Minibinder variants against a VRR-NUC domain-containing protein

The binder covers a patch of a VRR-NUC domain-containing protein where largely hydrophobic strands lie between helices bearing charged side chains. It is a 92-residue minibinder that meets this surface with its first and fourth helices. Every structure here, and every gain, loss or lack of change, is a computed estimate rather than a measurement.

Target sequence: MEKDIERWLGNQLKKLGCIYMKFVSPGNDGVPDRIIVLPGGGVLFVELKDTTGKLMANQRVQISRLRKQGALVFVVTGMSDAKLFVEDMERAIHGLSSTRVPKHCNTTNH

Starting binder sequence: DYAPVRAAIGLLHNVLKTNLSPEEAERAFERLKEIFRRGAEEGKSNEEIIKEMVKFVKEATGVSARELFMNVRRYLEIVGLDGSFLRKYERQ

The two are predicted to dock like this:
Amino acid sequence: MEKDIERWLGNQLKKLGCIYMKFVSPGNDGVPDRIIVLPGGGVLFVELKDTTGKLMANQRVQISRLRKQGALVFVVTGMSDAKLFVEDMERAIHGLSSTRVPKHCNTTNH
Amino acid sequence: DYAPVRAAIGLLHNVLKTNLSPEEAERAFERLKEIFRRGAEEGKSNEEIIKEMVKFVKEATGVSARELFMNVRRYLEIVGLDGSFLRKYERQ
């Protein structure tokens, strides 16, 4: 069920250090139903669907409007897609941590 | 080495899923993976591979190249990768 996927996804993202919140915009039907804030401040919108769920026409319109403005929107469909999404976020977050490791001065260029 | 391409595939796959039927999106995703596989085998740059992917996604979905490049660049930057080389494709 979508509720089980939502709970699992939220728990996993919080373990990774993300903020996971419901998103509501009265008068703007079809907006993505979740916001995720990554460590470092990046913001993603998420539309969560169970395996049988389809995007409604108003959802497609709102996703298109957001993406045209440069907002990042991900549609996550079913538990297996949610697991892949978490794996992608984990890799990204660990990459952010890796890029903060101090390095020696580069002596080989120029 | 190809971390930017792998991130771009994730973003573009999601564009495919939101604009195509499930069956069409699955076939298009296989095409993205093939573009990556062949590009990597040929030693293409991240920029060259992402350009080919965006061209394909534009053809498959009708989403403008400018929008696709902007979304890929913003995603790369949010996940801590350099996306600056894509800015030139966002003009127009």

At the start, binder helix 1 places N14, K17 and T18 along the target strand that carries F74 and V75. Binder helix 4 runs from target R67 and the G70 loop across L72 toward A92. Mutations always refer to the binder, and each design is built on, and compared with, the best design so far.

1. N71L replaces a helix 4 asparagine that hydrogen-bonds to the backbone of target R67. The mutation is predicted to be harmless. Leucine rests against target R67 and G70, and binder E67 gains a salt bridge to target K68, so the new contacts may offset the lost hydrogen bond. The starting design stays in place.

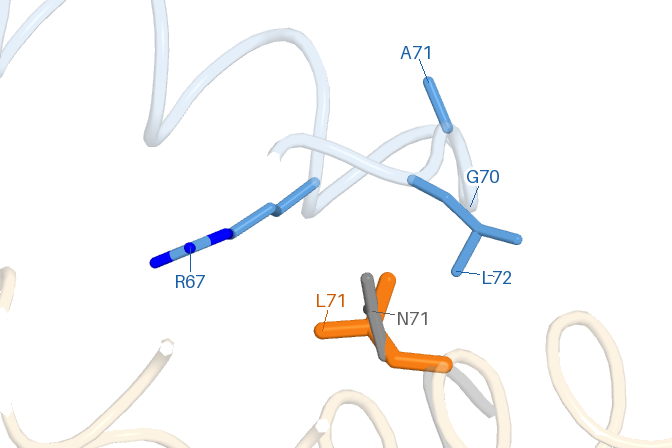
N71L, with the old side chain in gray, the new one in orange, and target R67, G70, A71 and L72 in blue. Each close-up shows one of several predicted models, with close polar atoms joined by dashes; the description keeps to bonds found in a majority of the models.

2. N71Y puts an aromatic ring in place of the same asparagine and its bond to the target R67 backbone. The modelled interface deteriorates sharply. Tyrosine contacts target R67 and L72 and hydrogen-bonds to R67 and the V73 backbone, while binder E67 loses its packing against target R67. The ring may be too bulky for this site despite its extra bonds, and it is dropped.

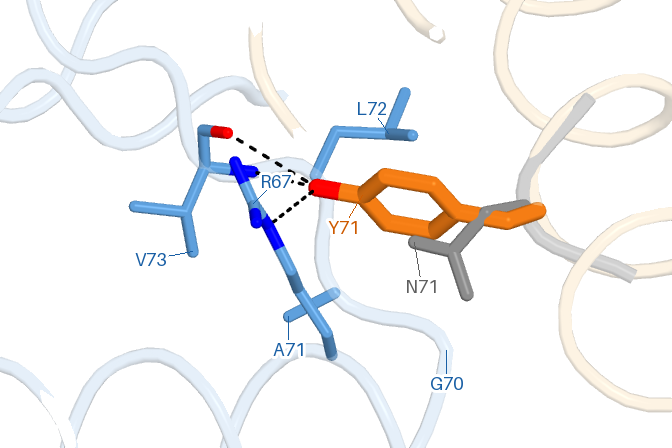
N71Y beside target R67, G70, L72 and V73.

3. L11Q/K17E changes two helix 1 residues. L11 only grazes target L72 and F74, whereas K17 hydrogen-bonds to the target V75 backbone and forms a salt bridge with D81. The pair is predicted to be severely damaging and is not kept. Both new side chains merely brush the target, and both lysine interactions disappear. Placing a negative charge near target D81 is a plausible cause, although the polar residue at position 11 may also contribute.

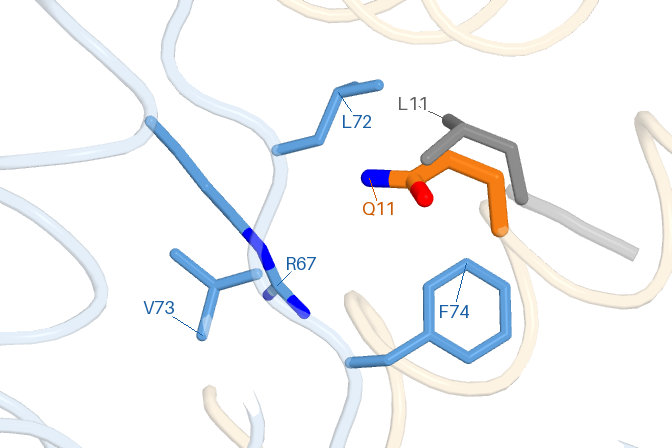
L11Q near target R67, L72, V73 and F74.

4. N71W/G80S alters the asparagine bonded to the target R67 backbone and a loop glycine in marginal contact with target L96. Computed binding goes down, so the start remains the best design so far. Tryptophan keeps the backbone bond and lies against R67, and serine meets L96, but binder E67 stops packing against target R67 and K68. Crowding by the large ring is possible, though this design cannot separate the two mutations.

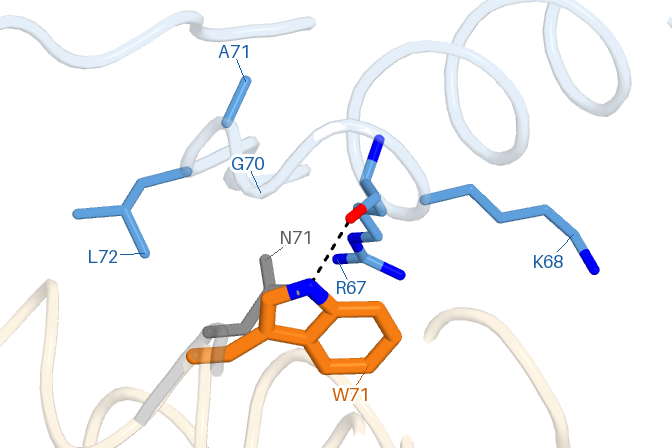
N71W with target R67, K68, G70 and L72.

5. L11A/R74A shortens the helix 1 leucine that skims target L72 and F74 and the helix 4 arginine that lies against target G70. The combination is predicted to destabilize the complex greatly and is discarded. A11 has no lasting target contact, A74 touches target L72, and binder Y75 loses target M89. A few contacts appear elsewhere, but they probably cannot replace the side-chain volume removed. Either truncation could be responsible.

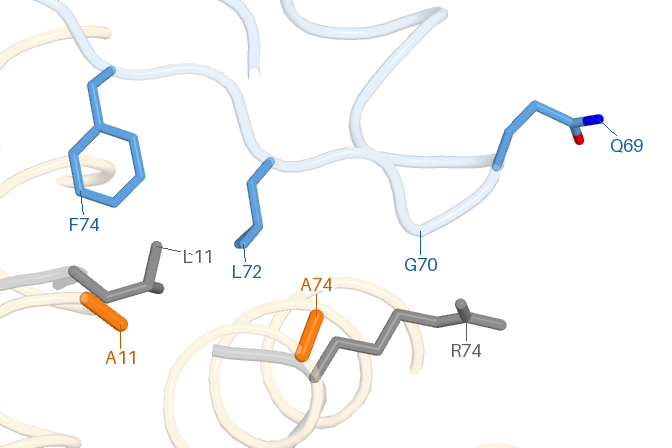
R74A and L11A with target Q69, G70, L72 and F74.

6. V79M lengthens a helix 4 valine that sits against target A92. The mutation is predicted to be helpful. Methionine keeps A92 and reaches target D88, while binder I78 gains target L44 and binder Y75 loses target M89. A larger hydrophobic side chain probably fills the space beside this target helix more fully. This becomes the best design so far.

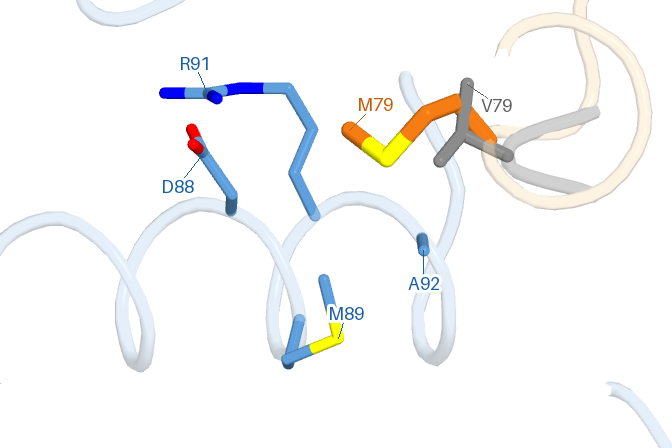
V79M beside target D88, M89, R91 and A92.

7. N14S shortens a helix 1 asparagine that contacts target F74 and V75, hydrogen-bonds to the V75 backbone, and uses its own backbone to bond with target R67. The modelled interface improves, and S14 is carried forward with M79. Serine retains both bonds and the F74 contact. Binder V15 now meets target R67, binder K17 bonds to target T77, and binder Y75 regains target M89. The smaller polar residue may let the helix settle more snugly against the strand.

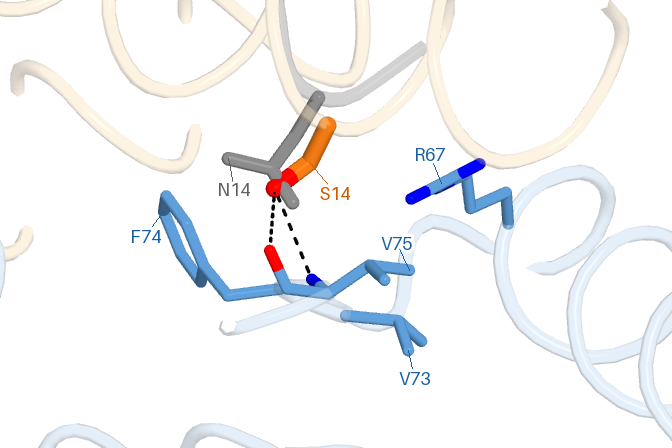
N14S against target R67, V73, F74 and V75.

8. N71W, now made alone, replaces an asparagine that both touches target R67 and bonds to its backbone. The change is predicted to be harmful and is left out. Tryptophan preserves those interactions, and helix 4 gains some others, but binder S14 loses its bond to target R67, binder V15 loses R67, and binder T18 loses target R60. A bulky ring here seems to disturb the seating of helix 1.

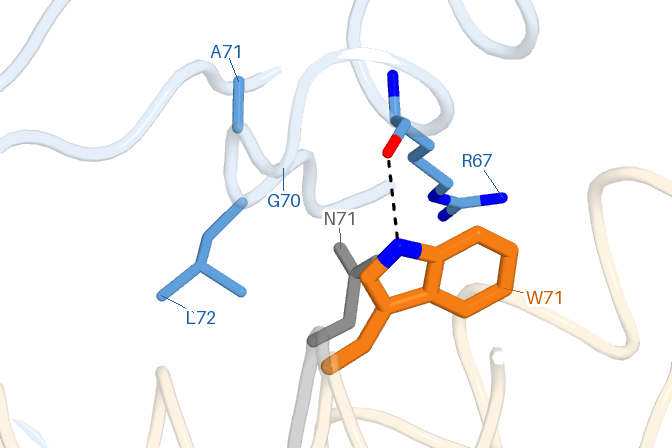
N71W next to target R67, G70, A71 and L72.

9. D1R reverses the side-chain charge at the binder's N terminus, where aspartate has no persistent target contact. Computed binding is essentially unchanged. Arginine finds no steady partner either, which suggests that this position lies outside the working interface. D1 is retained.

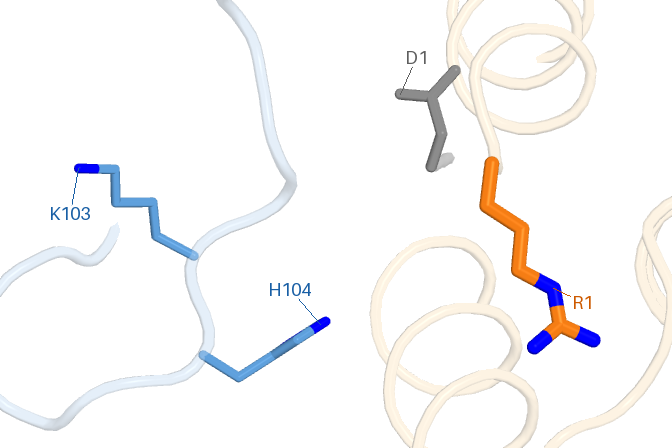
D1R shown with target K103 and H104.

10. R6H exchanges an early helix 1 arginine that makes no stable contact with the target. The mutation is predicted to be tolerated, without benefit. Histidine also stays unengaged, which probably explains the neutral result, although binder Y75 picks up target L44. The best design so far keeps R6.

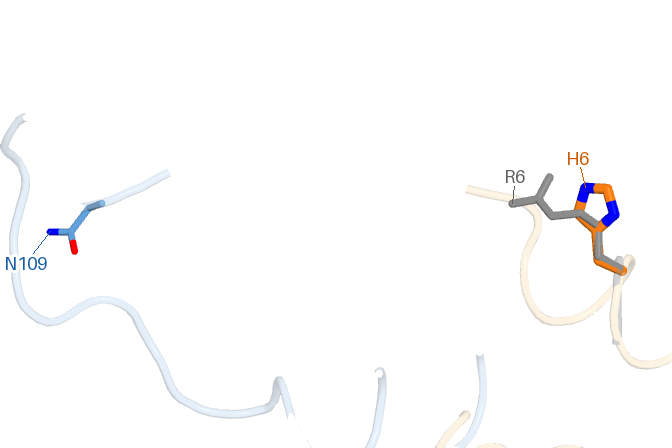
R6H shown with target N109.

11. R74I replaces the helix 4 arginine that leans on target G70 and hydrogen-bonds to its backbone. The modelled interface holds about level. Isoleucine gives up the bond but touches both G70 and target L72, so added nonpolar contact plausibly balances the loss. The mutation is not adopted.

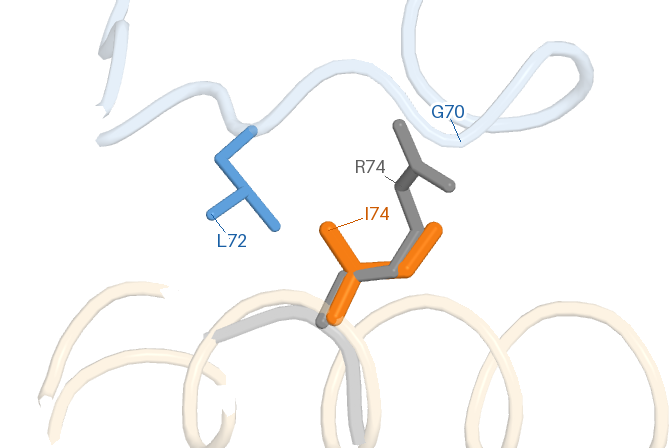
R74I beside target G70 and L72.

12. R74L substitutes leucine for the same arginine, with its contact and backbone bond at target G70. The change is predicted to be harmless, and R74 stays. Like isoleucine, leucine covers target G70 and L72. Neither the charge nor the hydrogen bond appears essential when a sizeable aliphatic side chain occupies the site.

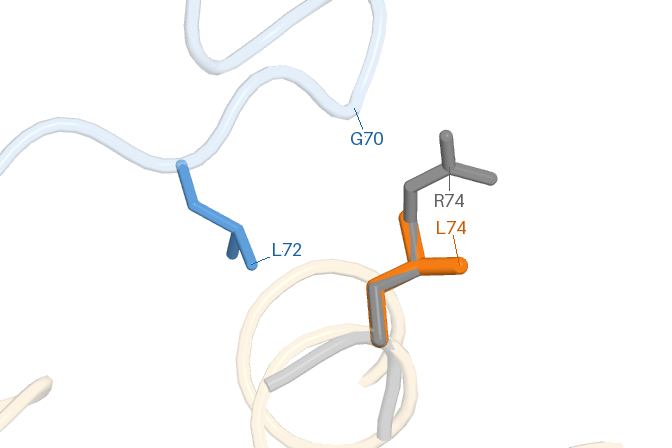
R74L against target G70 and L72.

13. A7F/M79I changes a helix 1 alanine with no steady target contact and the helix 4 methionine that touches target D88 and A92. Together the mutations are predicted to stabilize the complex, giving a new best design so far. Phenylalanine spreads over target D88, R91 and A92, isoleucine keeps A92, and binder Y75 gains target L44. The ring probably extends the buried surface along the target helix, where even charged residues offer nonpolar stems, but neither mutation is tested alone.

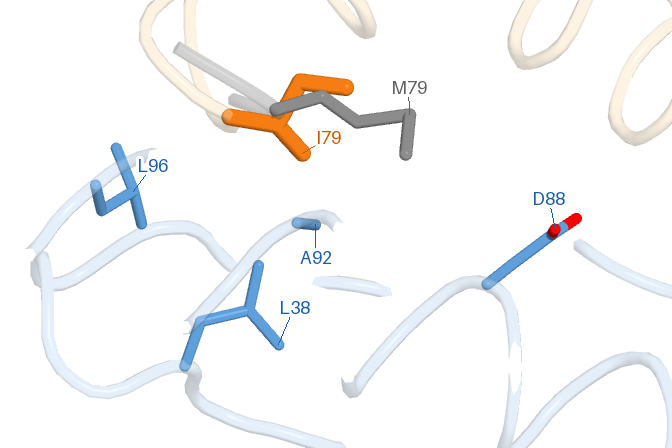
M79I among target L38, D88, A92 and L96.

14. N71L/I78L alters two helix 4 residues. N71 contacts target R67 and bonds to its backbone, and I78 sits on target G42, L44 and L72. Computed binding stays about the same, and neither mutation is kept. L71 meets target R67 and G70, and L78 adds target L38 to the isoleucine's contacts. Binder E67 loses target R67 and binder Y75 loses target L44, so gains and losses may cancel.

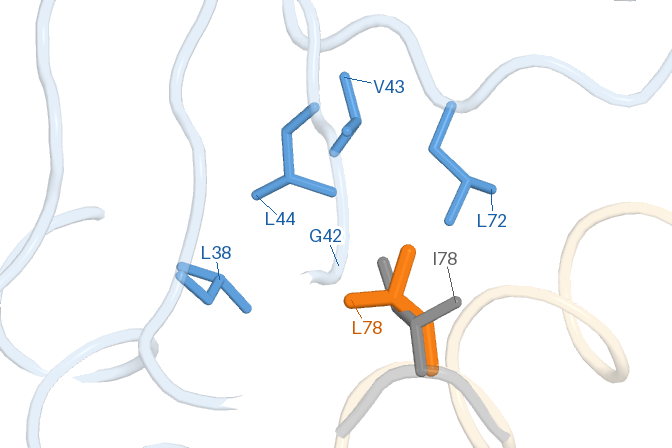
I78L with target L38, G42, L44 and L72.

15. R74I/Y75F replaces the arginine bonded to the target G70 backbone and the adjacent tyrosine, which nestles among target L44, L72, F74 and M89. The pair is predicted to be tolerated but brings no gain, so it is not carried forward. Isoleucine again covers target G70 and L72, and phenylalanine keeps all the tyrosine's partners. The ring therefore seems to matter more than its hydroxyl.

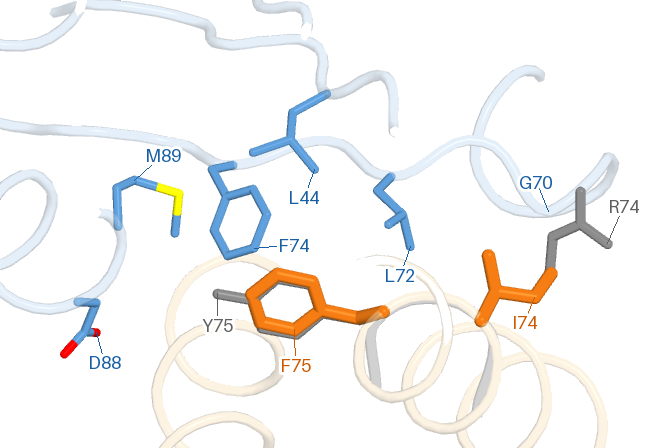
Y75F and R74I with target L44, G70, L72, F74 and M89.

16. S14E/K17A changes two helix 1 residues that touch target V75 and bond to its backbone. S14 also contacts target F74, and K17 pairs with target D81. Computed binding goes down steeply, and the pair is rejected. Glutamate keeps F74 and the backbone bond, but alanine makes no steady contact, and binder F7, L11 and V15 lose target D88, F74 and R67, respectively. Losing the lysine, fitting a longer acidic residue at position 14, or both may unseat the helix.

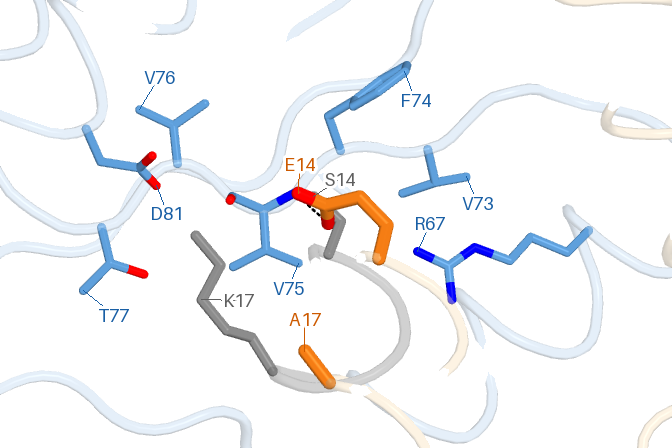
S14E and K17A with target R67, F74, V75, T77 and D81.

The best design overall is design 13, which differs from the start by A7F/N14S/V79I. Its predicted binding is far better than that of the start, and its interface is modelled with confidence.

Final binder sequence: DYAPVRFAIGLLHSVLKTNLSPEEAERAFERLKEIFRRGAEEGKSNEEIIKEMVKFVKEATGVSARELFMNVRRYLEIIGLDGSFLRKYERQ

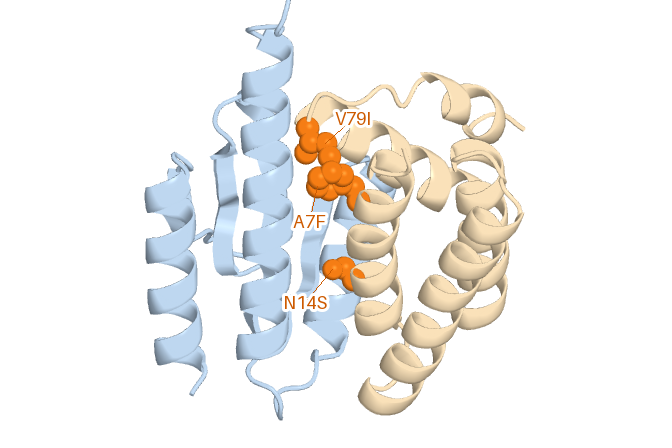
The final complex, with the target in pale blue, the binder in pale orange and the side chains of A7F/N14S/V79I as orange spheres.

Along helix 1, the predictions favor polar groups that engage the target V75 backbone: a small serine at position 14, and a lysine at 17 that also reaches target D81. Binder T18 adds a hydrogen bond to target R67, though it is never varied. Keeping L11 and K17 is prudent, since every design that replaces either is predicted to be far worse, albeit always with a second mutation present.

Over the hydrophobic patch, the predictions favor an aromatic ring at binder position 75, with isoleucine or leucine at 78. Beside target A92, they prefer methionine to valine at binder position 79, and the pairing of F7 with I79 is better still. Binder position 74 accepts arginine, isoleucine or leucine, whereas alanine appears only in a strongly disfavored pair. Binder position 71 suits a medium-sized asparagine or leucine. Tyrosine and tryptophan are best avoided there, even though both hydrogen-bond to the target in the models.